# A helical minibinder against a Nostoc AMIN domain protein

The target, an AMIN domain-containing protein from Nostoc sp.: MKLRWFLLSLISILLLSSPARATRLESWHFDPNQNQLDLTTDSGIQPRVFLIDNPKRLVIDLSGTTLSYPTTKQNFGSKIREIRVSQLDPQTTRLVIELAPGYTVSPQSVIVRRDSNFHWVVKLSSIEKMPATGIFVRRPYNDIRGRDFIRQVSQLVYTYLDQPKLTQLP

The starting binder, 66 residues long: MSEYSEEEKEFYRILEIFLKEMQKKQRKKGRPLNMEDFREILEKFQFDFSSDEIELLEEVFKDFFQ

Co-folded model of the target and the binder:
């Protein structure tokens, strides 16, 4: 069969699906007075930045990026509780800015700015106090699909692990 | 078209990484894991899961190890 286009298509797919080249997180610095995180990498990357609740956390994922040193944690005694930097999986470096209990930040107060090709700034321009704790026990996925969600999670667990005693599933 | 929320998608991503760590520990120990093994690994991930997600995982693994 002489379908050169099939071969060119296969080569293109392989090139597009090549493993991400390992970028290194060279340094980071958090200024608690400005609530500003500075990141330096050894090649151009685009951080993925998002918020998670309970407790409020700003997550910064650096795809195709490795740490050259072990997991690092820095504690603060302010509206910011701590910052963690870890290798989440072999291809992802994750930084997490965790707010102290009772504090929050809106998405509009999160500034993500590229200062140069290799330097990113993530700033929390306004951190606000939340109401008292009360109903933080409510589960964000405890809706109509709550039972199906638990079943789906259970099925994943059974996929990965051996059961110790019984073969019956709940 | 209605899919999981961004928080649910993130939960499943972290869960898969967590379960791979559990699986590694199971192979290393050469025995099925128990609730103590689960909690030991969960401690490494406790800042990556919300309080509600941790409670869900405790419920699921309690039933699994029962």
């Amino acid at each position: 069969m002489k379908l050169r286009w099939f071969l060119l298509s296969l080569i293109s797919i392989l090139l597009l699906s090549s493993p991400a080249r390992a970028t290194r997180l060279e340094s980071w610095h958090f200024d608690p007075n400005q609530n500003q995180l500075d990141l330096t990498t050894d090649s151009g990357i685009q951080p993925r930045v998002f918020l998670i609740d309970n407790p409020k956390r700003l997550v910064i994922d650096l795809s195709g990026t490795t740490l050259s040193y072990p997991t690092t944690k820095q504690n603060f005694g302010s509206k910011i509780r701590e910052i963690r930097v870890s290798q989440l999986d072999p291809q992802t470096t994750r930084l997490v800015i965790e707010l102290a209990p009772g504090y929050t930040v809106s998405p509009q107060s999160v500034i993500v700015r590229r200062d140069s090709n290799f330097h990113w700034v993530v700033k929390l321009s306004s951190i606000e106090k939340m109401p008292a704790t009360g109903i933080f026990v409510r589960r964000p996925y405890n809706d109509i699909r709550g039972r199906d969600f638990i079943r789906q999670v259970s099925q994943l667990v059974y996929t990965y692990l051996d059961q110790p005693k019984l073969t019956q599933l709940p | 078209m209605s899919e999981y929320s961004e928080e649910e998608k993130e939960f499943y991503r972290i869960l898969e990484i967590f379960l791979k760590e559990m699986q590694k520990k199971q192979r290393k120990k050469g025995r099925p894991l128990n609730m103590e093994d689960f909690r030991e690994i969960l401690e490494k991930f406790q800042f990556d899961f919300s309080s509600d997600e941790i409670e869900l995982l405790e419920e699921v693994f309690k039933d699994f190890f029962q």

The site had two parts. A target helix, running from about F149 to L161, offered a largely hydrophobic surface to binder helices 1 and 3. The target's strands mixed hydrophobic side chains (F50, L88) with arginines (R57, R84, R94) and met binder helices 1 and 2.

All structures and outcomes here came from computer prediction, and none was measured. Each step made one or more swaps in the current lead, the best design up to that point.

## The rim of the target helix

Step 1, L19F/D48S/L56I, ranked worse than the starting design. Binder L19 had rested on target L156, V157 and Y160, and binder L56 on target Y141, F149, I150 and V153, while binder D48 only grazed the strands. The variant could not be placed reliably. Reshaping the leucines may have spoiled their fit, but no single swap could be blamed.

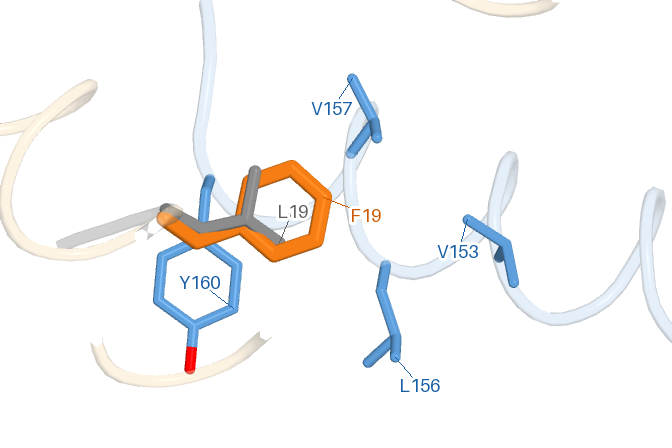
L19F, laid onto the earlier pose beside target V153, L156, V157 and Y160, with the old side chain gray, the new one orange and target residues blue. The close-ups each come from a single predicted structure, whose polar contacts are dashed; the discussion ignores those that don't recur across predictions.

In step 2, E16F/S50Y/F64M, the modelled interface deteriorated. Binder E16 had hydrogen-bonded to target Y160, binder S50 had touched target N54, and binder F64 had covered the end of the target helix. With no dependable pose for the variant, the cause stayed unresolved.

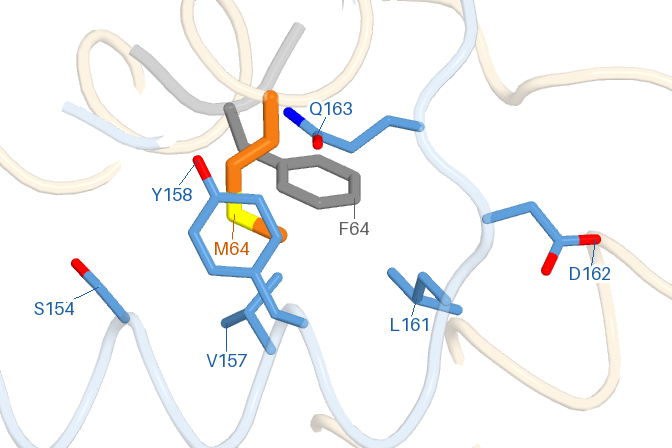
F64M, laid onto the earlier pose near target V157, Y158, L161, D162 and Q163.

## The strands and their charges

Step 3, F47D in helix 2, ranked about the same. The ring had lain against target E82, R84 and E98. The aspartate kept a backbone hydrogen bond to target R57 and formed a salt bridge with target R84, which plausibly offset the lost packing. The starting design remained the current lead.

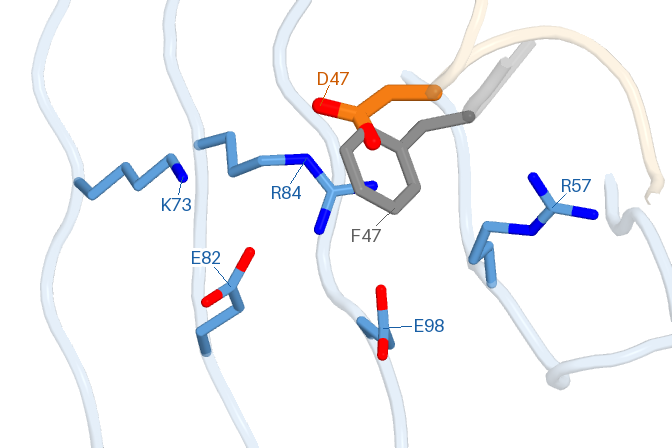
F47D among target R57, K73, E82, R84 and E98.

E7Y, in step 4, left the ranking essentially unchanged and was not kept. This helix 1 glutamate had sat near the like charge of target D53, whereas tyrosine reached target I52 and F149. However, the pose shifted and backbone hydrogen bonds to target R57 and N54 disappeared, so gains and losses may have cancelled.

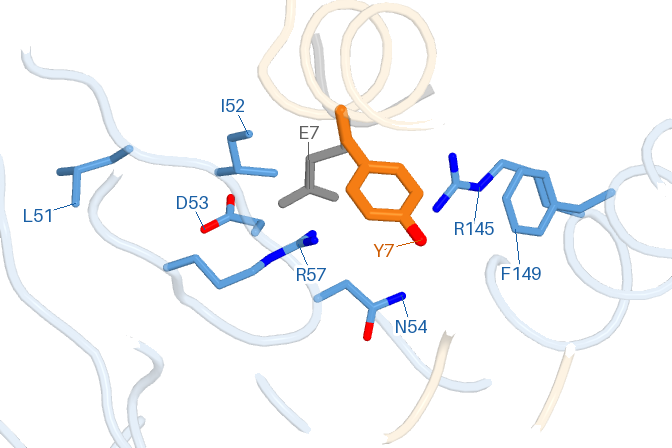
E7Y with target I52, D53, N54, R57 and F149.

With E10N, in step 5, the modelled interface improved, and the variant became the current lead. The helix 1 glutamate had formed salt bridges with target R48 and R94, but also lay near target D61. Asparagine still touched target F50 and hydrogen-bonded to target R94. Relief of repulsion from that aspartate probably outweighed the lost bridges: a charge has to suit all its neighbours.

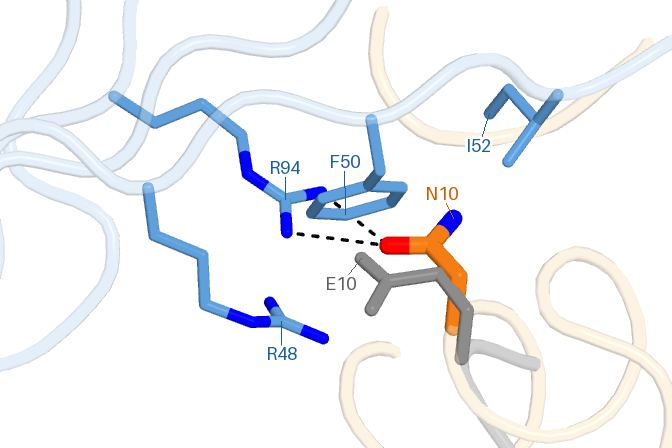
E10N beside target R48, F50, I52 and R94.

## The hydrophobic faces of binder helices 1 and 3

Step 6, L15F, was computed to be strongly unfavorable. The leucine had sat against V153 of the target helix, and the variant had no trustworthy pose. A rigid ring was probably too bulky for that space.

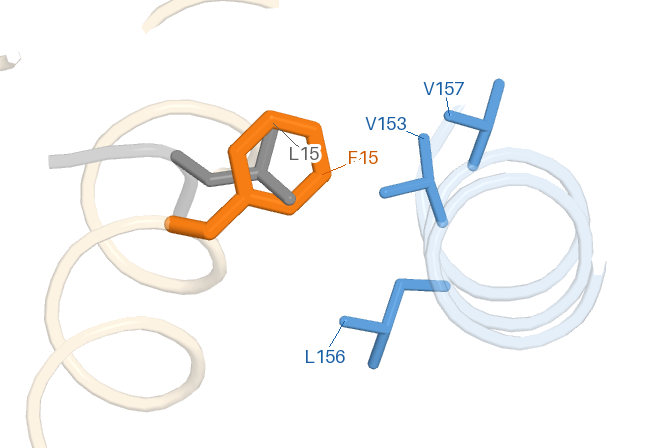
L15F near target V153, L156 and V157.

I14Y, in step 7, ranked lower than the current lead. Isoleucine had leaned on target L88, but tyrosine found no lasting partner. The pose moved, breaking the hydrogen bond from binder N10 to target R94 and the salt bridge from binder R13 to target D61. The larger side chain apparently unsettled helix 1.

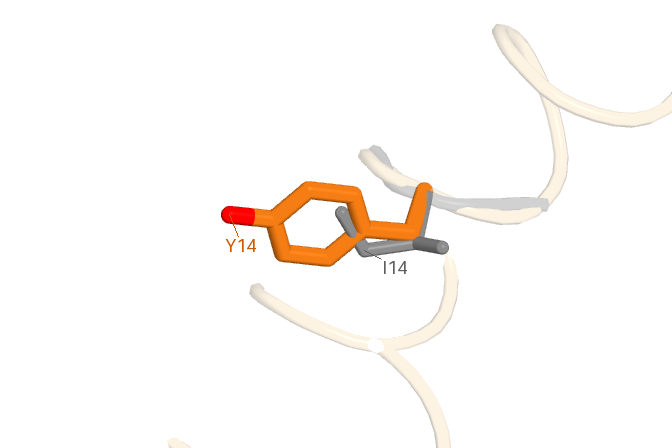
I14Y, with the old binder laid onto the new pose and no target residue near enough to draw.

Step 8, F61M in helix 3, was computed to be neutral and was not carried forward. Phenylalanine had touched target V157 and L161, and methionine retained only the former. A flexible hydrophobic side chain seemed an adequate substitute for the ring.

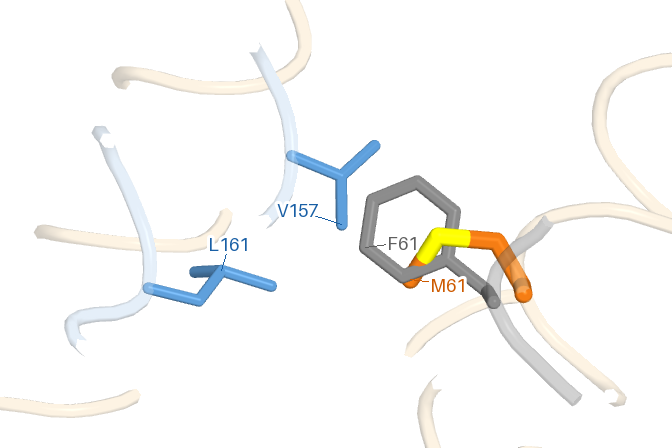
F61M next to target V157 and L161.

In step 9, L19A/K20M/Q23I ranked far lower. All three original helix 1 residues had contacted target Y160, with binder Q23 hydrogen-bonding to its backbone. No reliable pose emerged. Alanine lacks leucine's bulk and isoleucine lacks glutamine's polar amide, so either loss could have mattered, but the three swaps were not separated.

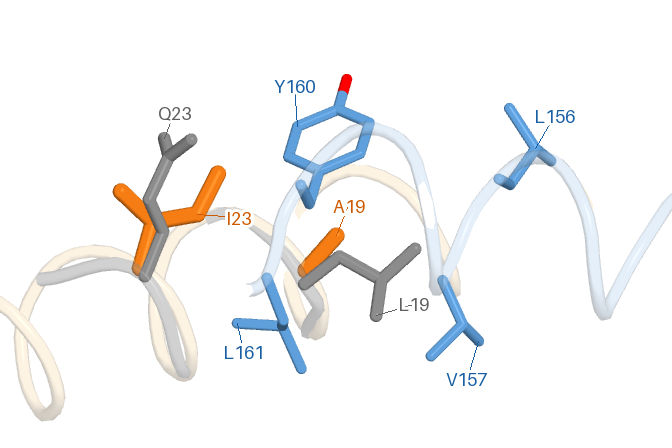
L19A and Q23I, laid onto the earlier pose by target L156, V157, Y160 and L161.

Step 10, D48W/S50D/F64Y, was expected to hurt. Binder position 48 traded salt bridges with target R84 and R94 for packing against target S86, R94 and V96, while binder position 50 stayed marginal. Binder Y64 held on to target V157, Y158 and L161 but lost target D162 and Q163. Binder Q26 also lost its hydrogen bonds to target D162. Which swap carried the cost remained unknown.

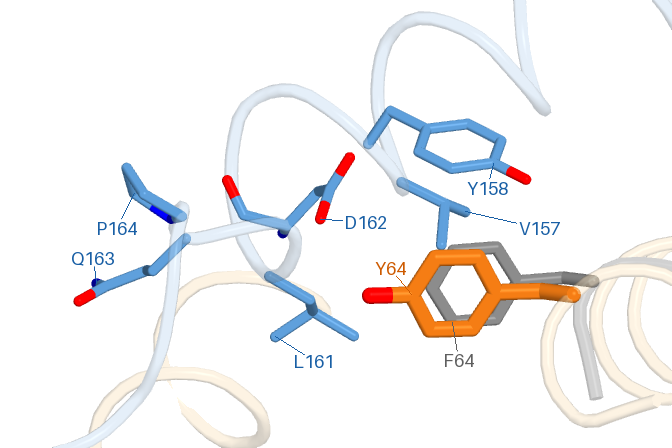
F64Y with target V157, Y158, L161, D162, Q163 and P164.

The modelled interface deteriorated with I17M in step 11. Isoleucine had contacted target L88, while methionine made no persistent contact, and binder F47 lost packing against target E82, V96 and E98. A compact, branched side chain may have seated helix 1 better against the strands.

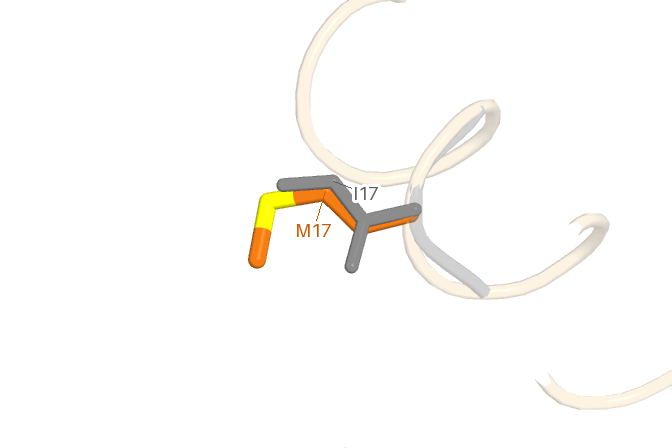
I17M, with the old binder laid onto the new pose and no target residue within drawing range.

## The loops and the middle of the target helix

Step 12, P32R/R39Y/S51K, ranked higher, and all three swaps entered the current lead. In a binder loop, R32 gave up proline's contact with target P164, and position 39 in helix 2 had no steady partner before or after. Binder K51, at the start of helix 3, newly lay against target N54 with a hydrogen bond between their backbones. That contact was a possible explanation, although no swap was tested alone.

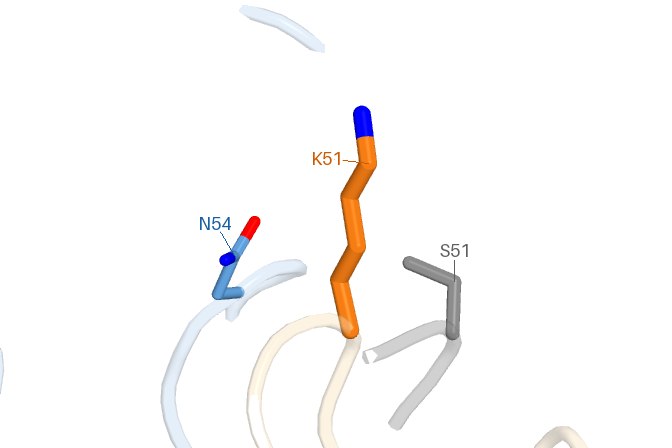
S51K beside target N54.

F11Y, in step 13, was computed to be unfavorable. The helix 1 ring kept its contact with target V153 and added target F149, but binder K51 lost its hold on target N54. Accommodating the hydroxyl may have cost more elsewhere than it gained locally.

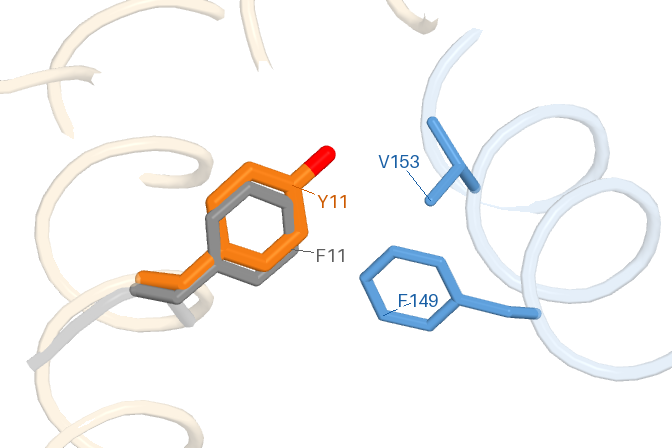
F11Y with target F149 and V153.

Step 14, V60Y in helix 3, made no real difference to the ranking, so valine stayed. Tyrosine preserved the contacts with target V153 and S154, hydrogen-bonded to the latter and reached target V157. Meanwhile binder Y12 slipped off target F149 and L156, suggesting that packing was redistributed with little net gain.

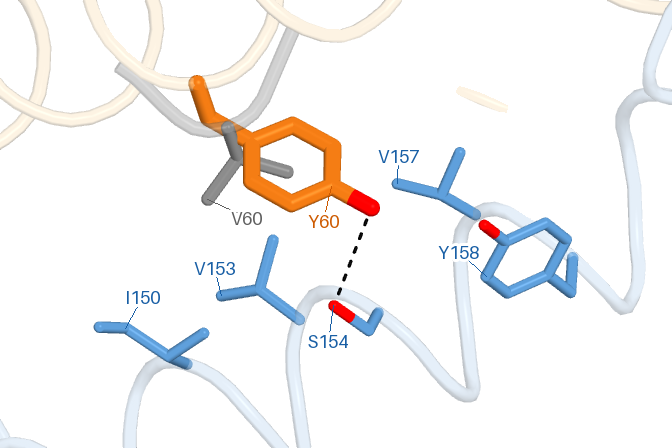
V60Y among target I150, V153, S154, V157 and Y158.

## The strand face and the end of the target helix

In step 15, N10F/Q26R/F64A, the modelled interface deteriorated sharply. Binder N10 had contacted target F50 and R94, binder Q26 had hydrogen-bonded to the backbone of target L161, and binder F64 had covered target V157, Y158 and L161. The variant could not be positioned with confidence. Removing the ring at binder position 64 was a plausible cause, but the other swaps could not be cleared.

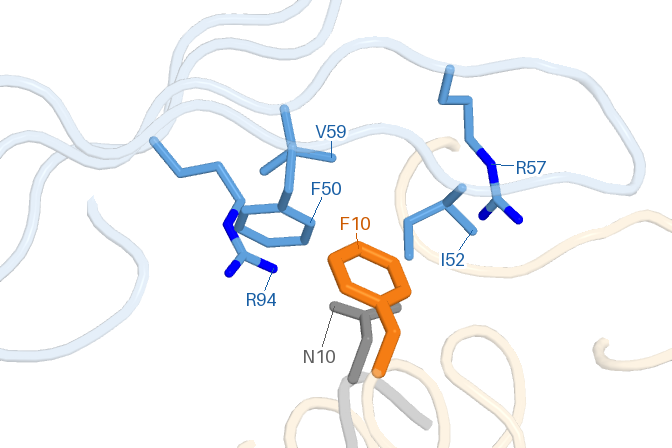
N10F, laid onto the earlier pose near target F50, I52, R57, V59 and R94.

Step 16, D48L in helix 2, was computed to be favorable and joined the current lead. Aspartate had formed a salt bridge with target R94, whereas leucine nestled against target S86, L88 and R94. Binder E7 also gained a hydrogen bond to target N54. Arginine has a hydrocarbon stem as well as a charged tip, and this patch apparently rewarded nonpolar packing more than charge pairing.

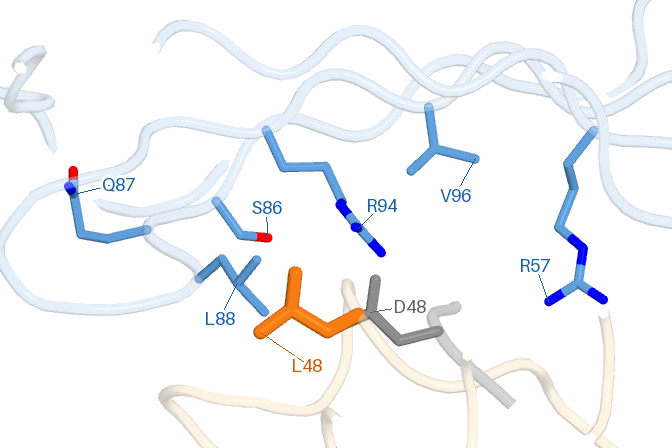
D48L with target R57, S86, Q87, L88, R94 and V96.

N10Y, in step 17, was expected to help and was carried forward. Asparagine had by then been touching target I52 and hydrogen-bonding to target R94. Tyrosine spread across target F50, I52, V59 and R94, and binder E53 gained a salt bridge with target R57. Like asparagine, it avoided a negative charge, and its ring probably covered the hydrophobic patch more fully. This also cautioned against blaming N10F for step 15.

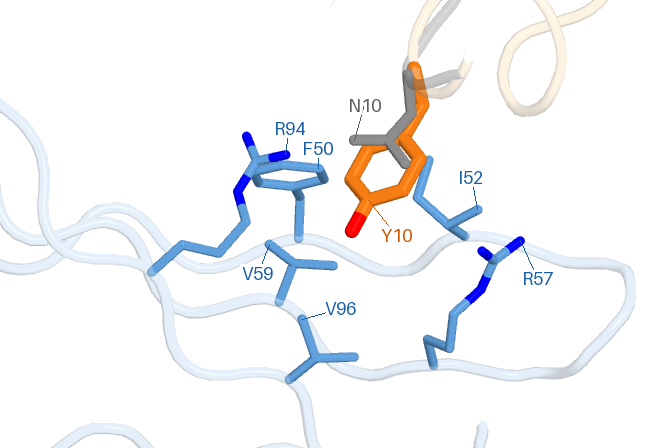
N10Y among target F50, I52, R57, V59, R94 and V96.

Step 18 repeated F47D on the current lead, and it ranked far worse. The ring now lay on target T71, T72, K73 and R84. Aspartate retained only target R84, without the salt bridge seen in step 3. Binder Y10 also lost target V59, and binder L48 lost target L88. A swap that had once been neutral became costly, presumably because the ring had come to support the surrounding contacts.

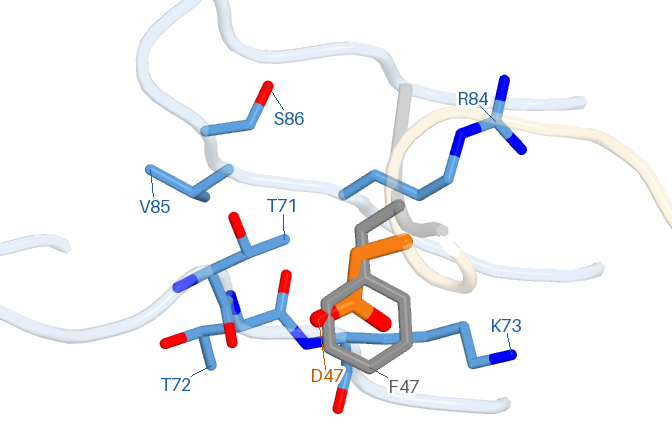
F47D beside target T71, T72, K73, R84, V85 and S86.

## The interface as a whole

The best design came from step 17 and carried E10Y/P32R/R39Y/D48L/S51K relative to the start. It ranked far better than the starting design, and its interface was predicted with confidence.

Its sequence: MSEYSEEEKYFYRILEIFLKEMQKKQRKKGRRLNMEDFYEILEKFQFLFSKDEIELLEEVFKDFFQ

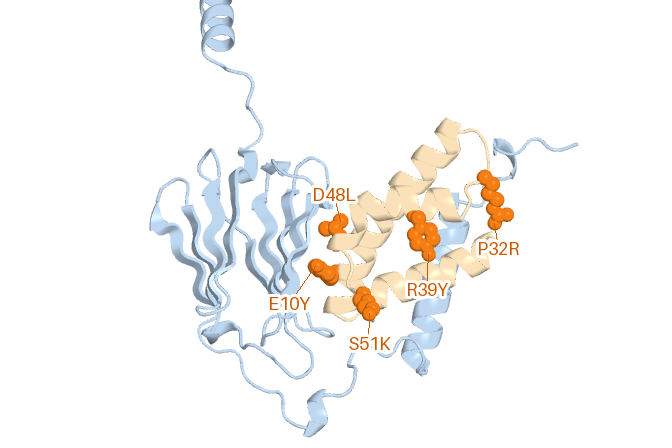
The whole final complex, with the target pale blue, the binder pale orange and side chains that differ from the start as orange spheres.

On the target's strands, the predictions favored uncharged packing despite the nearby arginines: tyrosine at binder position 10 over target F50, I52 and V59, leucine at 48 against target L88 and R94, and, with those in place, phenylalanine at 47 beside target R84. Acidic residues at these positions ranked lower, though at 47 only in the later setting. Isoleucine was preferred to tyrosine at binder position 14 and to methionine at 17.

Along the target helix, the predictions favored keeping the hydrophobic face formed by binder F11, L15, L19, L56 and F64, edged by hydrogen bonds from binder Q23 and Q26 to the target backbone. Apart from positions 11 and 15, that evidence came from combined swaps, as did the support for binder R32, Y39 and K51. Binder positions 60 and 61 tolerated tyrosine and methionine, respectively, without gain. The clearest things to avoid on this face were an added hydroxyl at binder position 11 and, above all, a bulky ring at 15.